The target is a bacteriocin immunity protein from Leuconostoc.

Target sequence: MEKEQLLAALMAFKDGEINEQQIVDHACISIKENVNANKVQKEVVRDLRGLLIKQTLSENGLLLWRQLENPDISIPGRFFLGL

Starting nanobody, numbered sequentially along the chain: QVQLVESGGGLVQAGGSLRLSCAASGFTSSMYAMRWYRQAPGKEREWVAAIDLIDGDLYYADSVKGRFTISRDNAKNTVYLQMNSLKPEDTAVYYCNVLTYRPRYGVREYWGQGTQVTVSA

This is the structural model for those sequences.
């Protein structure tokens, strides 16, 4: 996922559990500090998967995890790239 | 569909050990985690341990940390629960559980039939 797409998905996250918001907030900070976006995405996916495995992932957390695990190819602004 | 078969349960004295096995078959390519749960009579089913099949991370409930160890074999479709220093409160039916993910269908989970563990004083 591109840096801008990843940041947009993370910033749209709302109404989750405290631990989920902490994961998202840390990821946003990492992007702002120029950590590689693919690395940040993999870490968020791993951390949310851990919550899913322990049955502590909220519905909104699950939606974010699904989005980052299998991003939509038809994302606006990327479609014209012929992908 | 994923099919799960647990084995290794039995009767053991307090302080003893047992090793549970869970073998998965069927559509195993979409599996991303295998987990152990237990249910004592009259109680709710509780999570015990898990392994993330993607990166190998291990998770334990606080009540079993240091006593139980989850692992998998080289085939990666079988997991084990090594239970040491067993206590009477560990008495339960132990269930294997698997999580699968497919983009269209989301997360699915599958359960085994369970294996009885009885720890006598």
């Amino acid at each position: 996922m591109e840096k801008e797409q990843l940041l947009a998905a993370l910033m749209a996250f709302k109404d989750g559990e405290i631990n989920e918001q902490q994961i998202v907030d840390h990821a946003c900070i990492s992007i702002k500090e120029n950590v590689n976006a693919n690395k940040v995405q993999k870490e968020v996916v791993r951390d949310l998967r851990g919550l899913l495995i322990k049955q502590t992932l909220s519905e909104n957390g699950l939606l974010l995890w699904r989005q980052l695990e299998n991003p939509d190819i038809s994302i606006p602004g990327r479609f014209f790239l012929g992908l | 569909q994923v099919q799960l078969v647990e084995s290794g349960g039995g009767l053991v004295q307090a302080g003893g050990s047992l090793r549970l096995s869970c073998a998965a078959s069927g559509f195993t390519s979409s599996m991303y985690a295998m987990r152990w749960y237990r249910q004592a009579p009259g109680k709710e089913r509780e999570w015990v341990a898990a392994i993330d099949l993607i990166d190998g991370d291990l998770y334990y409930a606080d009540s079993v940390k240091g006593r139980f160890t989850i692992s998998r074999d080289n085939a990666k479709n079988t997991v084990y629960l090594q239970m040491n220093s067993l206590k009477p409160e560990d008495t339960a039916v132990y269930y294997c559980n698997v999580l699968t993910y497919r983009p269209r269908y989301g997360v699915r989970e599958y359960w085994g039939q369970g294996t009885q563990v009885t720890v006598s004083a």

All structures and binding effects here are model predictions, so experiments might show something different.

## Position 52: threonine

If D52T were made, would you expect a stronger or weaker binder? Weaker, by prediction. Asp52, in the binder's CDR2, forms a salt bridge with the target's Arg49 and packs against both Arg49 and Ile53. Neutral threonine keeps only the Ile53 contact. The binder's Asp57 picks up a bridge to Arg49, but its Ala33 and Ile54 lose their packing, so the replacement bridge apparently cannot compensate. The starting design remains our template, the best so far.

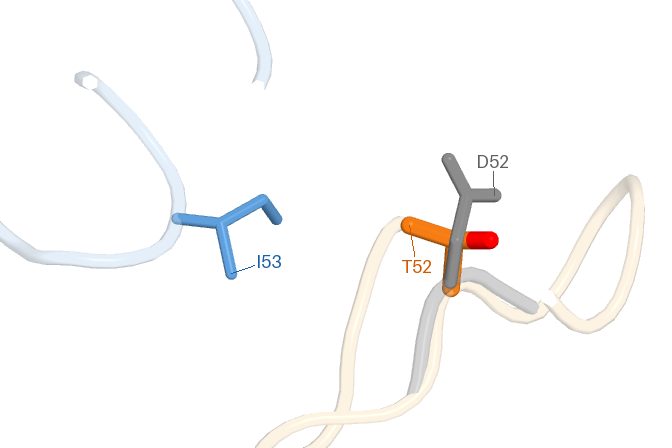
D52T beside the target's Ile53, with the old binder laid onto the new pose; the old side chain is gray, the new one orange and the target blue. The close-ups each come from a single predicted structure, whose polar contacts are dashed; some don't hold up in repeat predictions, and the text doesn't count them.

## Position 109: tyrosine

Does E109Y reduce affinity for the target? No, predicted affinity increases. Glu109 in CDR3 has no steady contact, and the tyrosine only grazes the target's Leu52. The pose shifts, however: the binder's Tyr32 leaves Leu52 to pack against the target's Trp65 and Glu69, hydrogen bonding to the latter. The benefit may therefore be indirect. This mutant becomes the template.

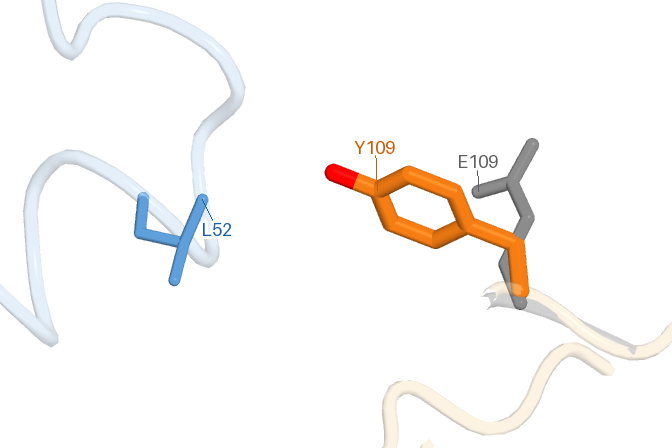
E109Y near the target's Leu52, with the old binder laid onto the new pose.

## Position 99: proline

Does the L99P mutant lose affinity? Yes, the predicted loss is large. In the template, Leu99 of CDR3 makes a hydrophobic contact with the target's Leu52. The mutant has no reliable pose to inspect, but proline shortens the side chain and restricts the backbone, which could distort the base of the loop. Leu99 stays.

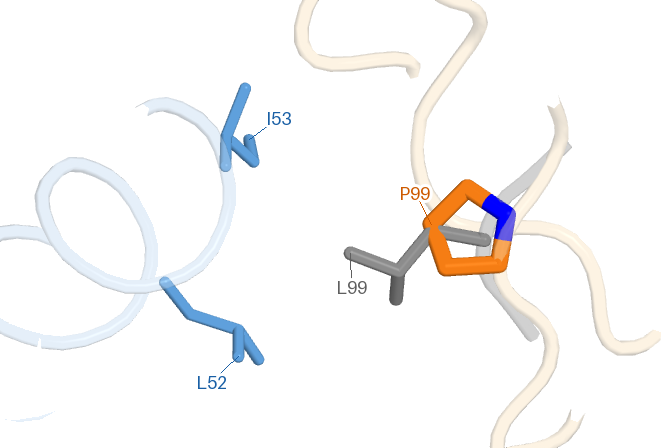
L99P laid onto the template's pose, near the target's Leu52 and Ile53.

## Positions 29 and 56: valine and asparagine

Is it true that S29V with G56N would leave binding unaffected? No, predicted binding drops sharply. Neither Ser29 in CDR1 nor Gly56 in CDR2 touches the target steadily, and the mutant cannot be placed with confidence, so contacts offer no explanation. A change in loop shape is possible, but we cannot say which substitution matters. Both are dropped.

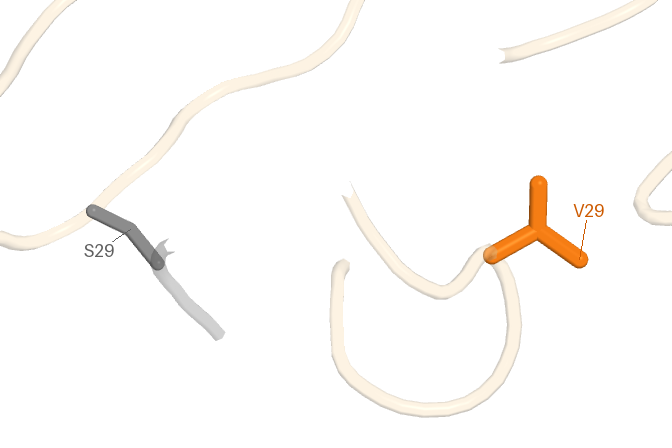
S29V laid onto the template's pose, with no target residue close enough to draw.

## Position 103: threonine

Is P103T likely to harm binding? Yes, it is predicted to be very harmful. Pro103 in CDR3 packs against the target's loop residues Asn70 and Ile73, while its backbone hydrogen bonds to Arg66. Threonine loses that bond and merely brushes Arg66 and Asn70. The rigid proline ring probably holds the backbone where the bond can form, and we keep it.

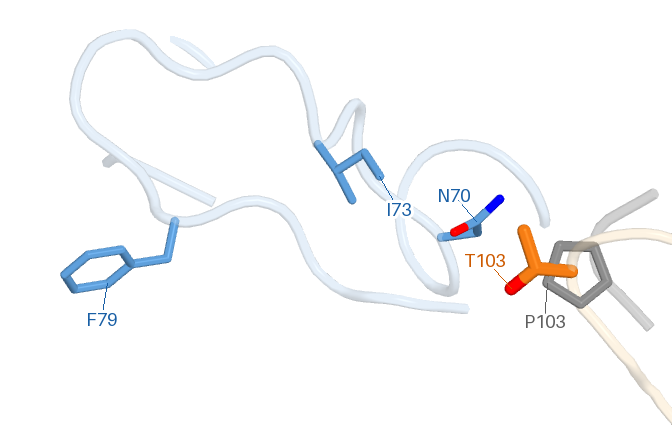
P103T with the target's Asn70, Ile73 and Phe79.

## Positions 54 and 104: arginine and isoleucine

I54R with R104I: keep or toss? Toss, since predicted binding is far worse. Ile54 in CDR2 rests against the target's Arg49, while Arg104 in CDR3 has no steady partner. No dependable pose emerges for the mutant. Placing a positive charge beside Arg49 could be repulsive, although this pair cannot separate that effect from the change at 104.

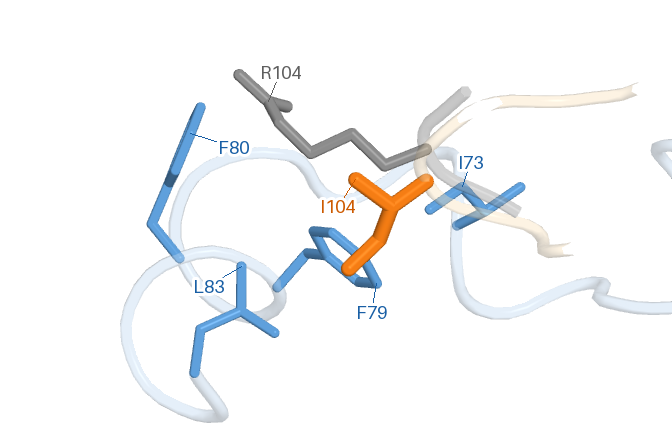
R104I laid onto the template's pose, near the target's Ile73, Phe79, Phe80 and Leu83.

## Positions 32 and 52: phenylalanine and threonine

If Y32F and D52T were made together, would the binder be stronger or weaker? Much weaker, the model predicts. Tyr32 in CDR1 packs against the target's Arg49, Trp65 and Glu69, and hydrogen bonds to Glu69. The pair removes both its hydroxyl and the charge Asp52 offers Arg49, and the pose becomes uncertain. D52T was already unfavorable alone, so we cannot yet judge phenylalanine. The template stands.

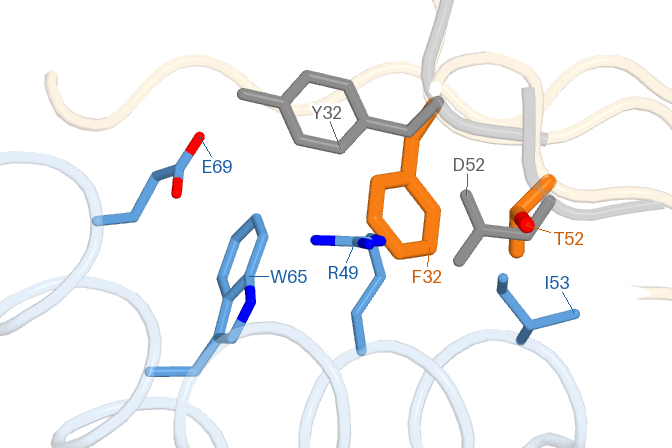
Y32F and D52T laid onto the template's pose, with the target's Arg49, Ile53, Trp65 and Glu69.

## Positions 32 and 101: valines

Do Y32V and Y101V together reduce affinity? Yes, computed affinity falls steeply. Tyr101 in CDR3 lies against Trp65, Arg66 and Glu69 on a target helix, and Val101 retains only Trp65. Val32 likewise keeps only the target's Arg49. A new contact between the binder's Val107 and the target's Leu62 does not make up the difference. Valine seems too short to cover what the rings covered, and we discard the pair.

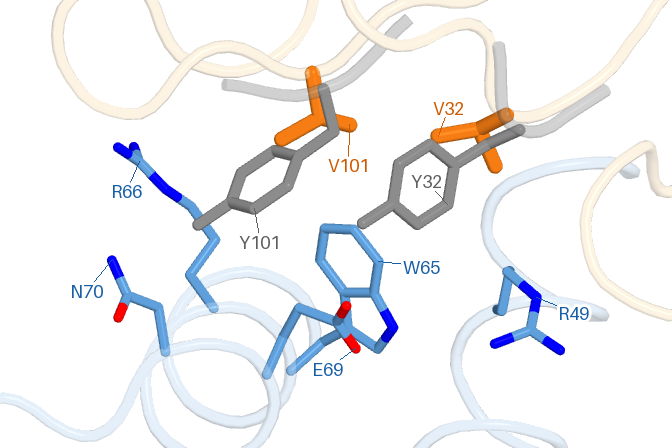
Y101V and Y32V with the target's Arg49, Trp65, Arg66, Glu69 and Asn70.

## Positions 32 and 104: phenylalanine and tyrosine

Does the mutant with Y32F and R104Y lose affinity? No, it is predicted to gain. Phe32 gives up the target's Trp65 and Glu69 and packs against Arg49, Leu52 and Ile53, a largely hydrophobic surface suited to a plain ring. Tyr104 reaches the target's Ile73, where arginine had no steady contact. The binder's Tyr101 also gains a hydrogen bond to Asn70, while Leu99 loses Leu52. Either substitution could be responsible, and both enter the template.

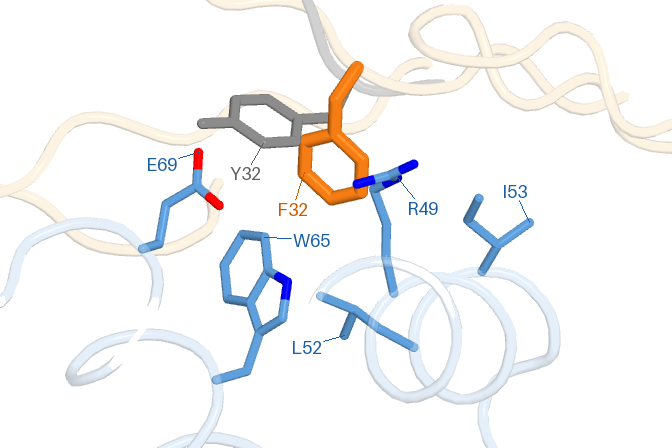
Y32F with the target's Arg49, Leu52, Ile53, Trp65 and Glu69.

## Positions 50 and 109: isoleucine and glutamate

Is it true that A50I with Y109E would leave binding unchanged? No, modelled binding rises. Ala50 in CDR2 hardly reaches the target's Ile53, whereas isoleucine packs against Ile53 and Lys54, and the framework's Trp47 now meets Lys54 too. At 109, neither the tyrosine nor the restored glutamate has a steady contact. Better filling at 50 is the plausible explanation, though it is not tested alone. Both substitutions are carried forward.

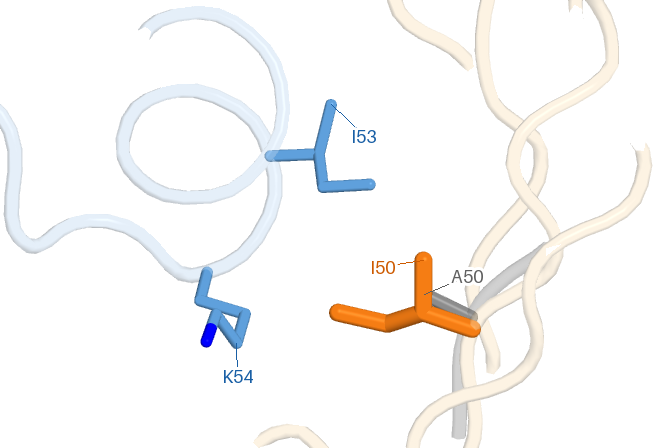
A50I with the target's Ile53 and Lys54.

## Position 52: glycine

Is D52G likely to be harmful? Yes, predicted binding weakens. Without a side chain, position 52 loses its salt bridge and packing with the target's Arg49 and makes only glancing contact with Ile53. Glycine and threonine differ in size but both lack the negative charge, which suggests that the charge matters. Asp52 stays.

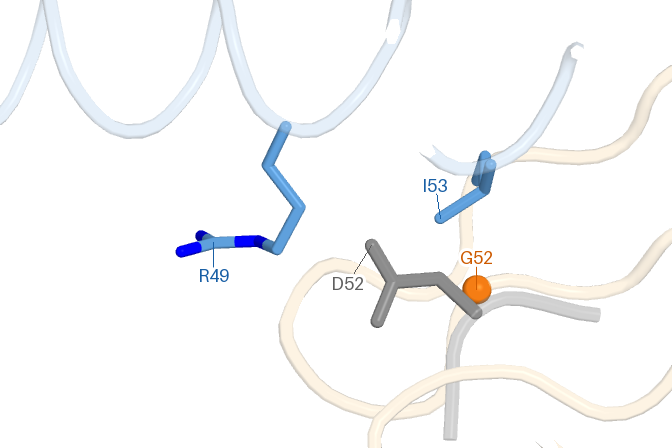
D52G with the target's Arg49 and Ile53.

## Positions 32 and 55: asparagine and serine

F32N with D55S: keep or toss? Toss, as computed binding worsens greatly. Asn32 hydrogen bonds to the target's Arg49 but gives up the ring's packing on Leu52 and Ile53. In CDR2, Asp55 forms a salt bridge with Arg49, whereas serine has no steady contact. The binder's Leu99 and Val107 pick up Leu52, yet the new contacts seem a poor trade for a ring and a charge.

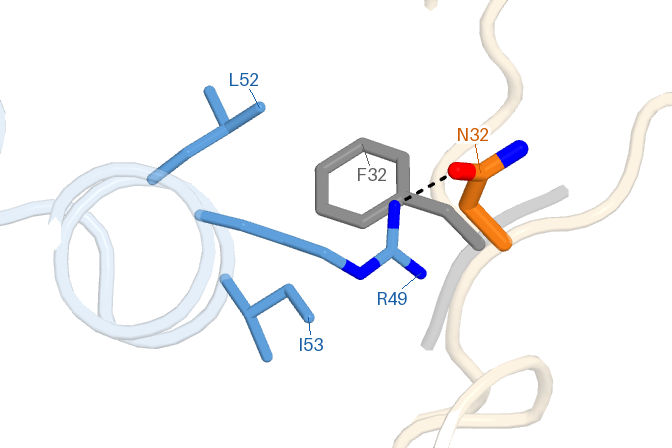
F32N with the target's Arg49, Leu52 and Ile53.

## Positions 54 and 55: methionine and proline

If I54M and D55P were made, would you call the result stronger or weaker? Far weaker, in the model. Met54 only skims the target's Arg49, where isoleucine packed, and Pro55 exchanges the salt bridge for faint contact with Arg46 and Arg49. CDR3 suffers too: Tyr101 loses the target's Arg66, and Pro103 loses both its hydrogen bond and Ile73. Disturbing CDR2 may unsettle the whole binder, so neither substitution is kept.

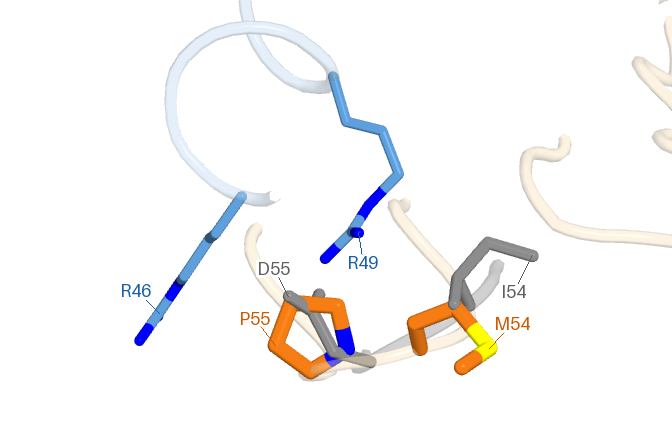
D55P and I54M with the target's Arg46 and Arg49.

## Positions 52 and 101: leucine and histidine

Do D52L and Y101H reduce affinity? Yes, predicted affinity decreases greatly. Leucine cannot form the salt bridge with the target's Arg49, and histidine offers a smaller ring where Tyr101 spans Trp65, Arg66 and Glu69 and bonds to Asn70. With no trustworthy pose, these remain inferences, and either change could be responsible. The template is unchanged.

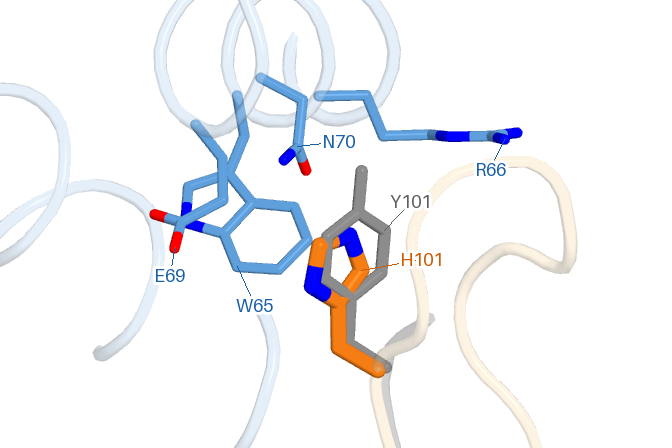
Y101H laid onto the template's pose, with the target's Trp65, Arg66, Glu69 and Asn70.

## Position 35: leucine

Does the R35L mutant lose affinity? Yes, by prediction it does. Arg35 in CDR1 hydrogen bonds to the backbone of the target's Ile53. Leucine cannot donate that bond and scarcely contacts Ile53. Nearby, the binder's Tyr37 stops packing on Gln55, and Ile50 on Lys54. Even beside a hydrophobic residue, a long polar side chain appears useful when its partner is the backbone. We retain Arg35.

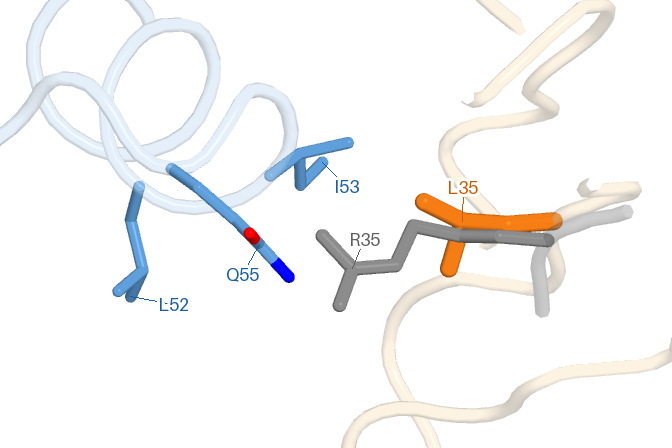
R35L with the target's Leu52, Ile53 and Gln55.

## Positions 32 and 101: valine and phenylalanine

Is it true that F32V with Y101F would leave binding as it is? No, predicted binding drops a long way. Val32 keeps the target's Arg49 but loses Leu52 and Ile53, although the binder's Leu99 and Val107 take up Leu52. Phe101 holds Trp65 and Arg66 but loses Glu69 and, lacking a hydroxyl, the bond to Asn70. The binder's Pro103 also loses its bond to Arg66. We cannot divide the cost between the substitutions, and both are dropped.

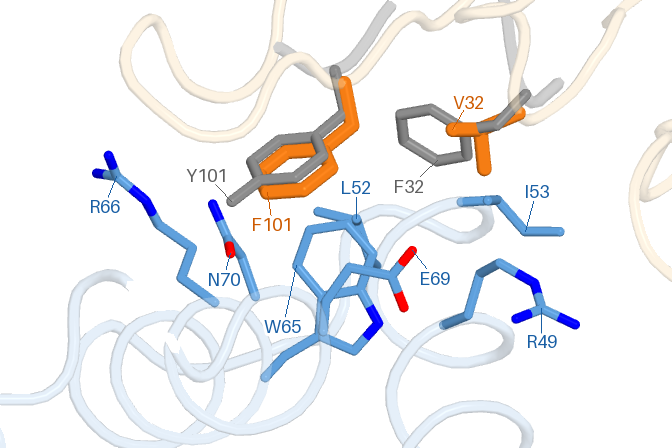
Y101F and F32V with the target's Arg49, Leu52, Ile53, Trp65, Arg66, Glu69 and Asn70.

## Position 52: valine

Is D52V likely to hurt binding? Yes, severely, according to the prediction. Asp52's contacts with the target's Arg49 and Ile53 give way to a pose too uncertain to read. Like threonine, glycine and leucine, valine cannot pair with Arg49's charge, and being hydrophobic next to Ile53 apparently does not compensate. Aspartate remains.

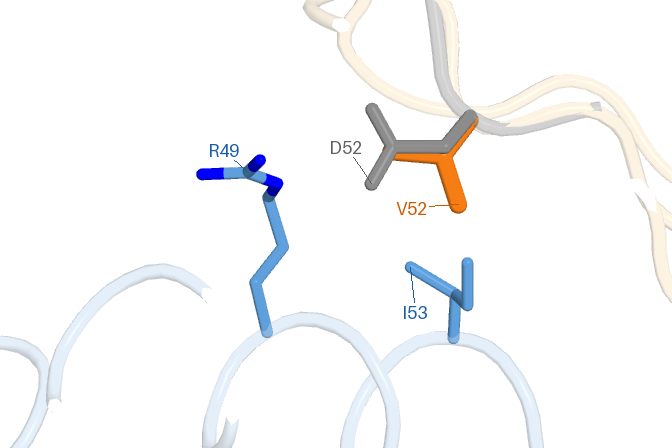
D52V laid onto the template's pose, with the target's Arg49 and Ile53.

## Position 50: threonine

I50T: keep or toss? Toss, because predicted binding is much worse. Ile50 packs against the target's Ile53 and Lys54, while the mutant yields no convincing pose. Threonine is smaller and more polar, and probably fills this space poorly. That fits the earlier gain when isoleucine replaced alanine, although size alone may not explain so steep a fall.

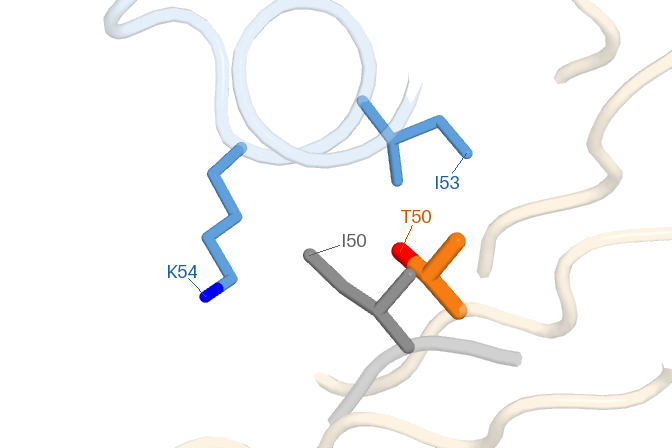
I50T with the target's Ile53 and Lys54.

## What the target wants from a binder

The best design carries Y32F, A50I and R104Y, with position 109 back at glutamate. It is predicted to bind far better than the starting nanobody, with a confidently modelled interface.

Final sequence: QVQLVESGGGLVQAGGSLRLSCAASGFTSSMFAMRWYRQAPGKEREWVAIIDLIDGDLYYADSVKGRFTISRDNAKNTVYLQMNSLKPEDTAVYYCNVLTYRPYYGVREYWGQGTQVTVSA

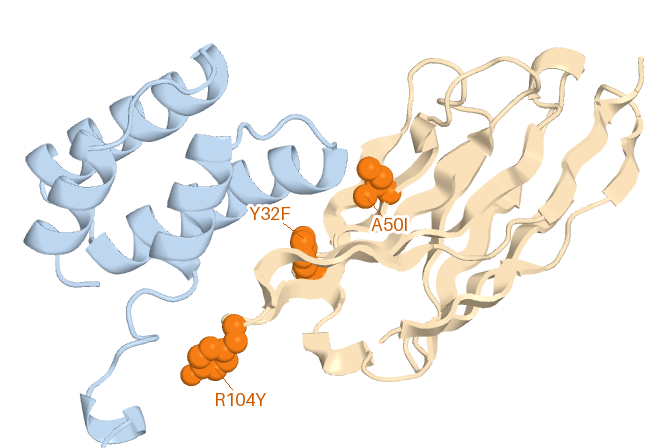
The final complex, with the target pale blue, the binder pale orange and the side chains that differ from the start as orange spheres.

Around the target's Arg49, Leu52, Ile53 and Lys54, the predictions favor charge pairing alongside hydrophobic packing. The binder's Asp52 and Asp55 pair with Arg49, and Ile54 packs against it. An aromatic ring at 32 and isoleucine at 50 cover Ile53, helped by Ala33, Tyr59 and Leu99. Arg35 bonds to that residue's backbone, and Tyr37 to the target's Gln55.

Across the target's Trp65, Arg66, Glu69, Asn70, Ile73 and Phe79, the predictions favor rings in CDR3: Tyr101 for packing and a hydrogen bond, Pro103 for packing and backbone placement, and Tyr104 against Ile73 and Phe79.

They argue against neutral residues at 52, leucine at 35, threonine at 50 or 103, and proline at 99. Shrinking the rings at 32 or 101 and replacing Ile54 or Asp55 also look unfavorable, though that evidence comes only from paired substitutions.